The target is a YugN-like family protein from Bacillales.

Target sequence: MKIENTGLEGVEIEFQAIEDIMEGAGFHYVYDYERVTFDYKIVIQGDIYYLRVQAHAVEGEVPSPHGIVKITNVLLGKHYYPHGVEYDEEFSKQITDKCNKKLESVKDSILSEAK

Starting minibinder sequence: LEALRQRIRRLIRRIRRLARQIQKQQQEMAEADQERQQRGQVSQDQQRNDQQEQRNDQAELMGLQIKYAQARAALRIARRLLAA

All structures and outcomes described here are predictions from a structural model and have not been measured.

## Design 1: D45Q and N49E

Asp45 and Asn49 lie on the binder's second helix, and neither keeps a consistent contact with the target. Against the target, the D45Q/N49E form is predicted to perform far better than the starting design.

The binder's new Gln45 rests against the target's Gln45, while its Glu49 lies against target Val43 and hydrogen-bonds to the backbone of target Gln45 and Gly46. Each side chain is longer by one carbon, which probably brings this strand and loop within reach, although the two contributions cannot be separated. Both changes are carried forward, and this design becomes the incumbent.

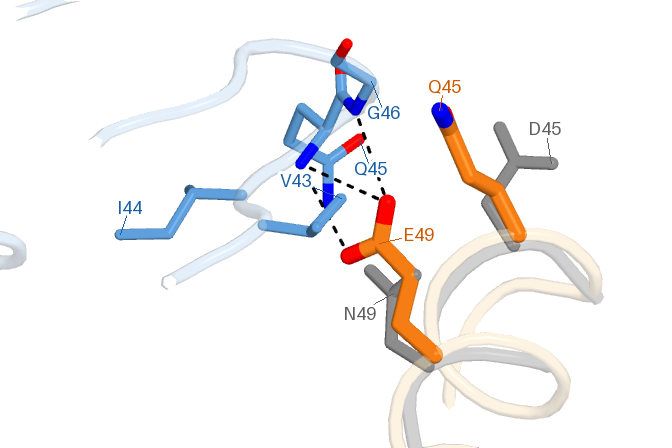
D45Q and N49E beside target Val43, Ile44, Gln45 and Gly46, with old side chains in gray (overlaid on the new pose), new ones in orange and target residues in blue. The close-ups each come from a single predicted structure, whose polar contacts are dashed; the text counts only contacts that most of the models share.

## Design 2: L18K and Q21L

On the binder's first helix, Leu18 touches target Asp20, and Gln21 contacts target Asp20 and Ile21 while hydrogen-bonding to the Asp20 backbone. When L18K and Q21L are introduced into the incumbent, predicted binding is weakened.

Binder Lys18 forms a salt bridge with target Asp20, and binder Leu21 keeps the packing without the hydrogen bond. The binder shifts, gaining salt bridges to target Glu14 and Glu19 but losing packing against target Ser105 and Gln45. The new charge pairs may not repay those losses, and the design is set aside.

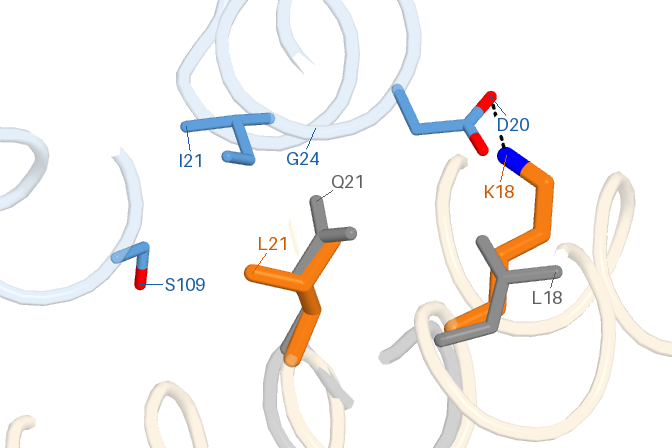
L18K and Q21L with target Asp20, Ile21, Gly24 and Ser109.

## Design 3: K24E

Lys24, on the binder's first helix, lies against target Ser105 and donates a hydrogen bond to its backbone. Following K24E, the modelled complex is far less stable.

The model finds no reliable placement for this binder. Glutamate cannot donate the hydrogen bond, and its negative charge may be repelled by the target's nearby Glu104 and Asp108. Lysine stays.

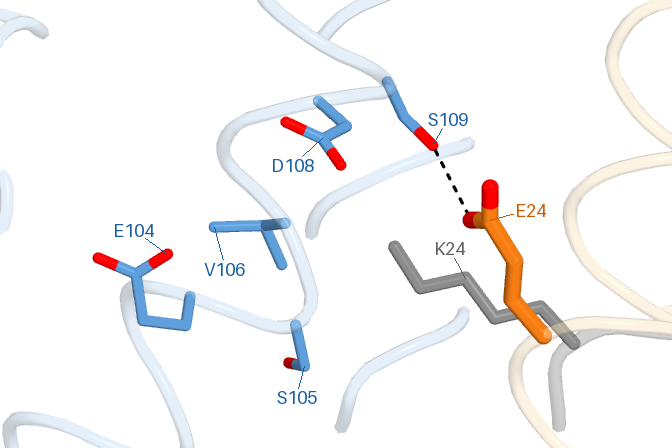
K24E near target Glu104, Ser105, Asp108 and Ser109.

## Design 4: E35Y and E49S

Binder Glu35, on the first helix, forms a salt bridge with target Lys101, while binder Glu49 contacts target Val43 and the backbone of the adjoining loop. With E35Y and E49S, predicted binding deteriorates sharply.

The bound arrangement becomes uncertain. Tyrosine lacks the charge to pair with lysine, and serine is probably too short to reach the loop. Either loss could be responsible, and both glutamates are retained.

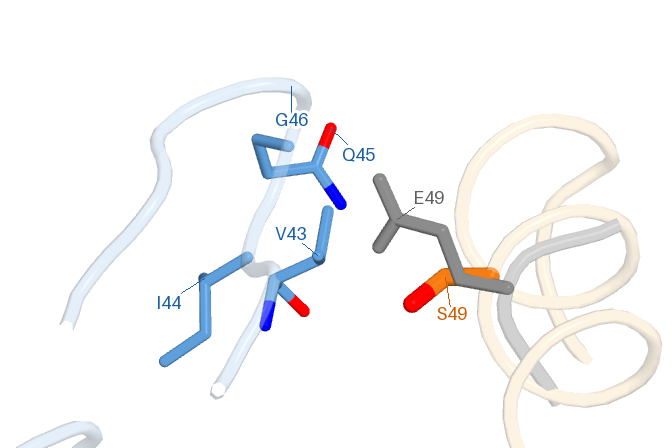
E49S, overlaid on the earlier pose, with target Val43, Ile44, Gln45 and Gly46.

## Design 5: Q21M

Binder Gln21 sits against target Asp20 and Ile21 and hydrogen-bonds to the backbone of the former. Against the target, the Q21M form is predicted to perform far worse than the incumbent.

No dependable pose emerges, so contacts cannot explain the size of the drop. One possibility is that flexible, unbranched methionine gives up the hydrogen bond without fitting snugly enough to compensate. The change is dropped.

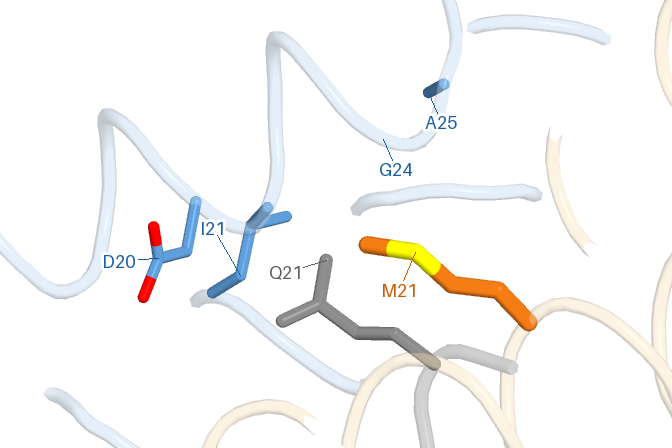
Q21M among target Asp20, Ile21, Gly24 and Ala25.

## Design 6: R14A and R17D

On the binder's first helix, Arg14 touches target Gln16 and pairs with target Asp20. Binder Arg17 lies against target Ala17, Ile21 and Glu113, with salt bridges to Asp20 and Glu113. When R14A and R17D are introduced into the incumbent, computed binding is greatly weakened.

The model cannot place the binder with confidence. Alanine removes a charge pair, and aspartate brings a negative charge toward an acidic patch, so either or both may contribute. Neither is kept.

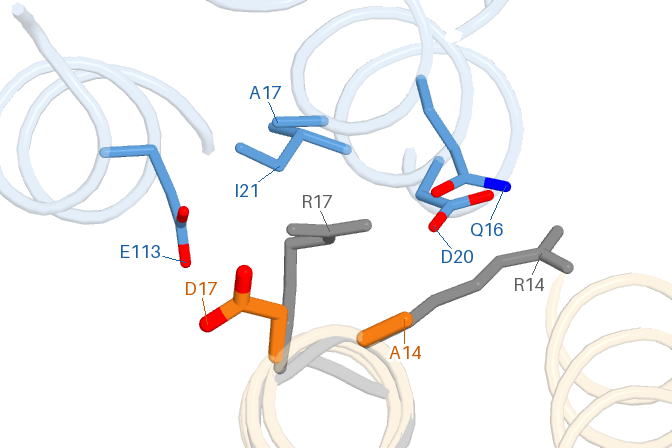
R14A and R17D, overlaid on the earlier pose, with target Gln16, Ala17, Asp20, Ile21 and Glu113.

## Design 7: K67V

Lys67, on the binder's second helix, forms salt bridges with target Asp20 and Glu23. Following K67V, the complex is predicted to be much less stable.

No well-defined binding mode remains. Short, uncharged valine cannot bridge these carboxylates, which suggests that the lysine helps secure the second helix to the target. The incumbent stands.

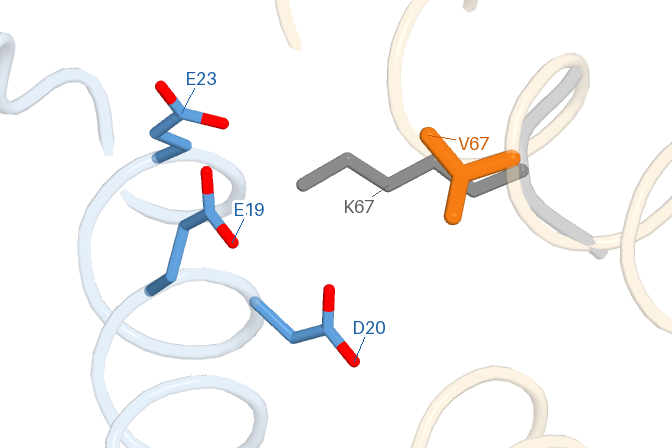
K67V, overlaid on the earlier pose, facing target Glu19, Asp20 and Glu23.

## Design 8: R17K and E35S

Binder Arg17 bridges target Asp20 and Glu113, and binder Glu35, farther along the same helix, pairs with target Lys101. For R17K with E35S, the prediction is that binding deteriorates severely.

The pose is too uncertain to assign contacts. Lysine preserves the positive charge in a different shape, whereas serine removes the partner for target Lys101. That lost pairing is a plausible cause, but it is not isolated here. Both changes are discarded.

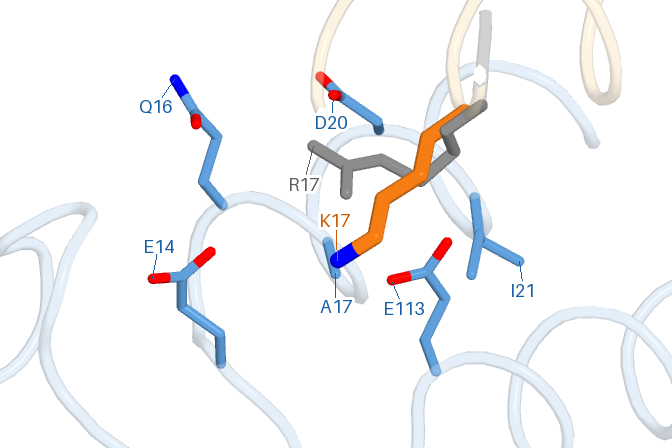
R17K, overlaid on the earlier pose, near target Ala17, Asp20, Ile21 and Glu113.

## Design 9: K24N

In the incumbent, binder Lys24 reaches across to target Ser105 and hydrogen-bonds to its backbone. Against the target, the K24N form is expected to perform far worse than the incumbent.

Binder Asn24 makes no lasting contact with the target. Because this neutral residue also fares badly, repulsion alone is unlikely to explain K24E, and the position appears to need a hydrogen-bond donor with lysine's reach. Lysine is retained.

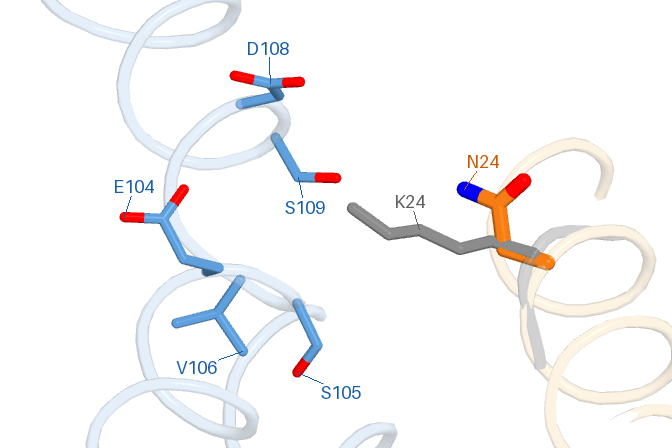
K24N beside target Glu104, Ser105, Asp108 and Ser109.

## Design 10: R10L and R17Y

Arg10, early in the binder's first helix, rests on His66 in a target loop, and binder Arg17 pairs with target Asp20 and Glu113. When R10L and R17Y are introduced into the incumbent, modelled binding is much weakened.

No trustworthy arrangement is found. Leucine may fall short of the histidine, or the rigid tyrosine ring may fit poorly between the target's helices. The design cannot distinguish these explanations and is not carried forward.

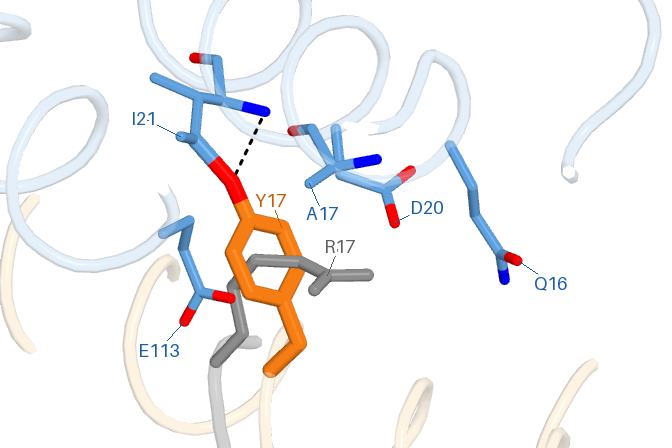
R17Y with target Gln16, Ala17, Asp20, Ile21 and Glu113.

## Design 11: R13Y and E28L

On the binder's first helix, Arg13 forms a salt bridge with target Glu113, and Glu28 only grazes target Ser105. Following R13Y and E28L, the computed complex is less stable.

Binder Tyr13 hydrogen-bonds to target Ser112 and lies against Glu113, while binder Leu28 meets target Lys101. Elsewhere, gains including a salt bridge to target Lys102 accompany lost packing on target His66, Gln16 and Ala17. The exchange appears unfavorable overall, though neither change can be singled out. The incumbent remains.

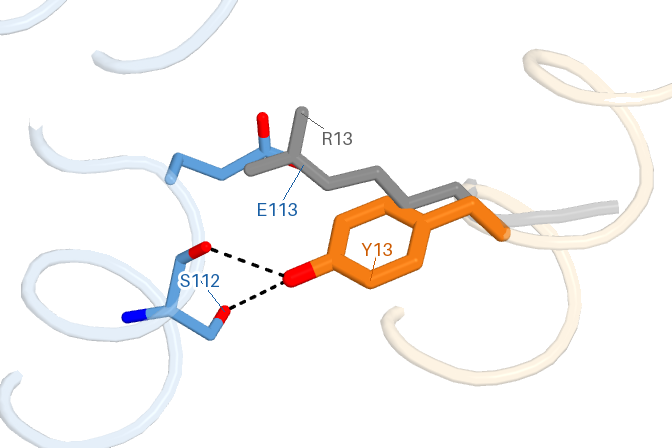
R13Y beside target Ser112 and Glu113, with the old binder overlaid on the new pose.

## Design 12: R14N

Binder Arg14 lies along target Gln16 and forms a salt bridge with target Asp20. With R14N, predicted binding deteriorates steeply.

The binder has no convincing docked position. Asparagine is shorter and neutral, so the site probably depends on arginine's length and charge. Losing this arginine could also account for the result of R14A with R17D. It stays in place.

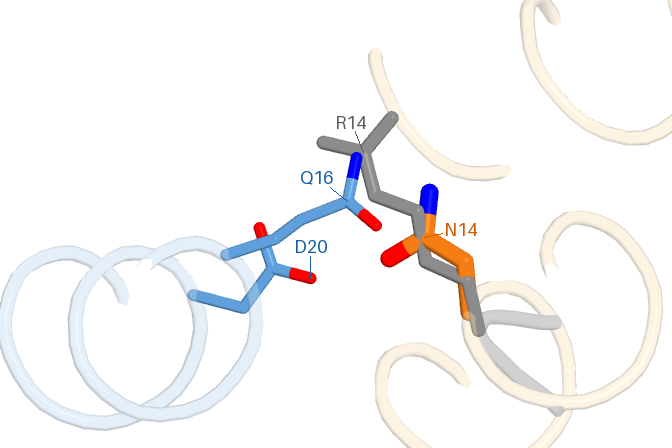
R14N, overlaid on the earlier pose, with target Gln16 and Asp20.

## Design 13: E60V

Glu60, on the binder's second helix, contacts target Gly26 just beyond the end of a target helix. Against the target, the E60V form is predicted to perform better than the incumbent.

Binder Val60 settles against target Gly24. Glycine leaves the backbone exposed, and a compact nonpolar side chain can probably cover it without the cost of stripping water from a carboxylate. E60V joins D45Q and N49E in the new incumbent.

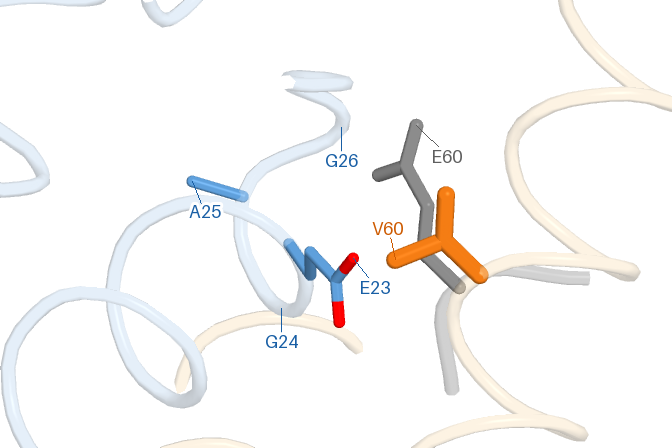
E60V opposite target Glu23, Gly24, Ala25 and Gly26.

## Design 14: Q21W

In this incumbent, binder Gln21 touches target Ile21 and hydrogen-bonds to the backbone of target Asp20 and Ile21. When Q21W is introduced, predicted binding is greatly weakened.

Binder Trp21 spreads over target Ile21, Gly24, Ala25 and Val106. However, binder Arg10 leaves target His66, and binder Arg20 and Glu35 lose their salt bridges to target Glu113 and Lys101, respectively. The bulky ring seems to gain local packing at the expense of the wider fit, and it is not kept.

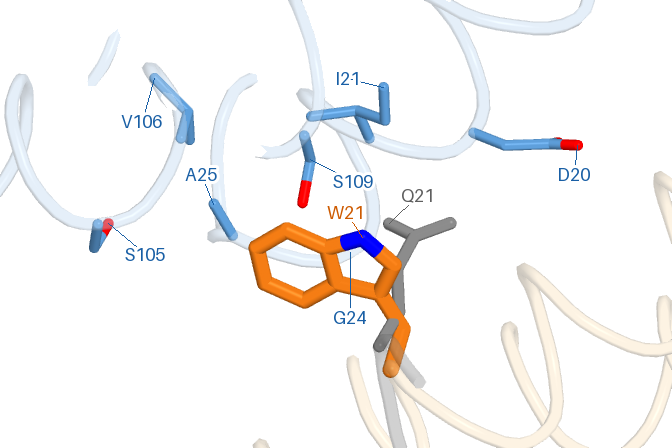
Q21W among target Asp20, Ile21, Gly24, Ala25 and Val106.

## Design 15: R17S

Binder Arg17 contacts target Ala17, Asp20, Ile21 and Glu113, forming salt bridges with the acidic residues. Following R17S, the modelled complex is about equally stable.

Binder Ser17 only brushes target Glu113, and the contact with target His66 is lost. New hydrogen bonds from binder Lys24 to target Ser109 and from binder Gln46 to target Gln45 may compensate. The arginine thus looks dispensable here, suggesting that the earlier losses involving this position reflect the accompanying changes or the particular replacements. With no clear gain, the incumbent is unchanged.

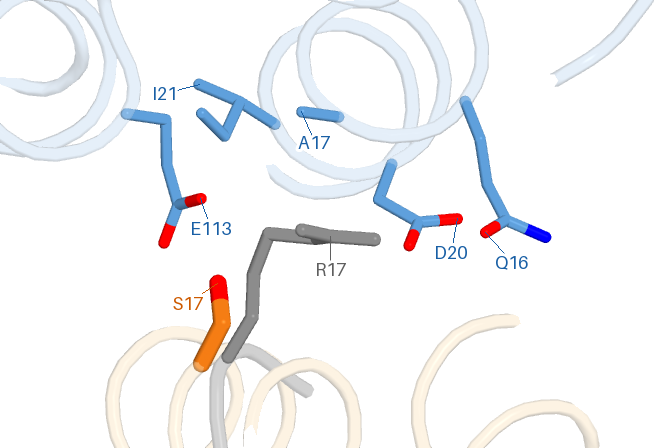
R17S near target Gln16, Ala17, Asp20, Ile21 and Glu113.

## Design 16: Q21L

Binder Gln21 rests on target Ile21, with its amide hydrogen-bonded to the backbone of that target helix. For Q21L alone, the prediction is that binding improves.

Binder Leu21 fits against target Asp20 and Ile21, and binder Glu28 and Gln46 gain hydrogen bonds to target Ser105 and Gln45, respectively. Since methionine and tryptophan fare poorly, leucine's compact, branched shape probably matters more than hydrophobicity alone. The result also points to L18K as the liability in design 2, although that design lacks E60V. Q21L is carried into the new incumbent.

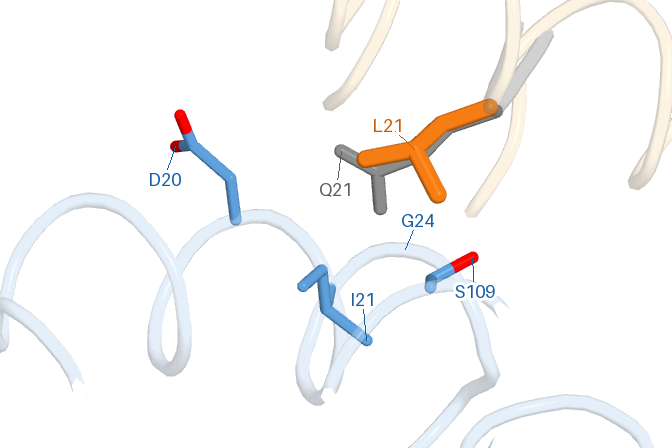
Q21L with target Asp20, Ile21, Gly24 and Ser109.

## Design 17: E53L

Glu53, on the binder's second helix, forms a salt bridge with target Lys98. Against the target, the E53L form is predicted to perform on a par with the incumbent.

Binder Leu53 makes only glancing contact with target Tyr40, and binder Glu28 loses its hydrogen bond to target Ser105. The lost salt bridge apparently contributes little, perhaps because water competes for both charges. The change is not adopted.

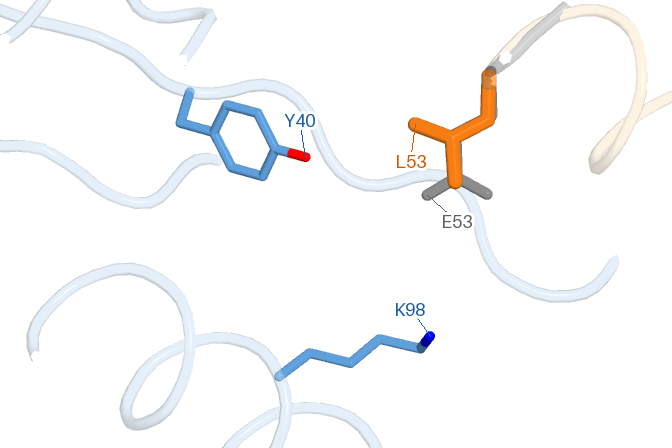
E53L beside target Tyr40 and Lys98.

## What the predictions favor

Design 16 is the best overall. It combines Q21L, D45Q, N49E and E60V, has a confidently modelled interface, and is predicted to bind far better than the starting design.

Final sequence: LEALRQRIRRLIRRIRRLARLIQKQQQEMAEADQERQQRGQVSQQQQREDQQEQRNDQAVLMGLQIKYAQARAALRIARRLLAA

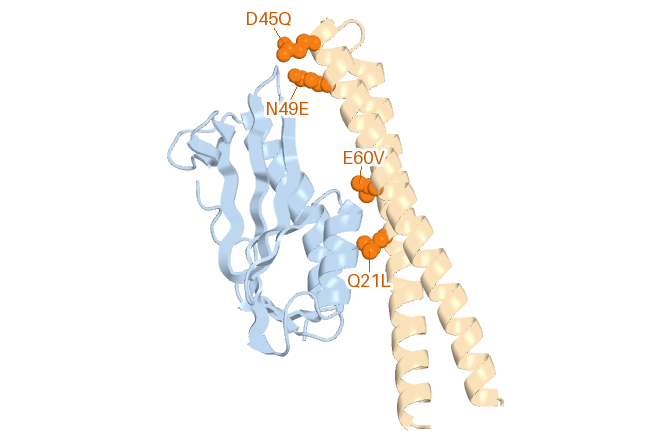
The whole final complex, with the target in pale blue, the binder in pale orange and the side chains of Q21L, D45Q, N49E and E60V as orange spheres.

The predictions favor long, positively charged side chains at binder positions 14 and 67, facing target Asp20 and, for position 67, Glu23. They also favor lysine at binder position 24, reaching the backbone of target Ser105. Each of these positions suffers a large predicted loss when changed alone. Binder Gln45 and Glu49 are favored together, extending the interface to the target's strand and loop from Val43 to Gly46. Binder Arg10 and Glu35 are prudent to keep, though the evidence comes only from paired changes.

Near target Ile21 and Gly24, the model prefers compact, branched nonpolar residues, namely leucine at binder position 21 and valine at position 60. It disfavors methionine or tryptophan at position 21, glutamate at position 24, and short neutral replacements at positions 14, 24 and 67. Contacts alone are an unreliable guide to importance, since binder Arg17 and Glu53 both form salt bridges yet give way to serine and leucine, respectively, with little predicted effect.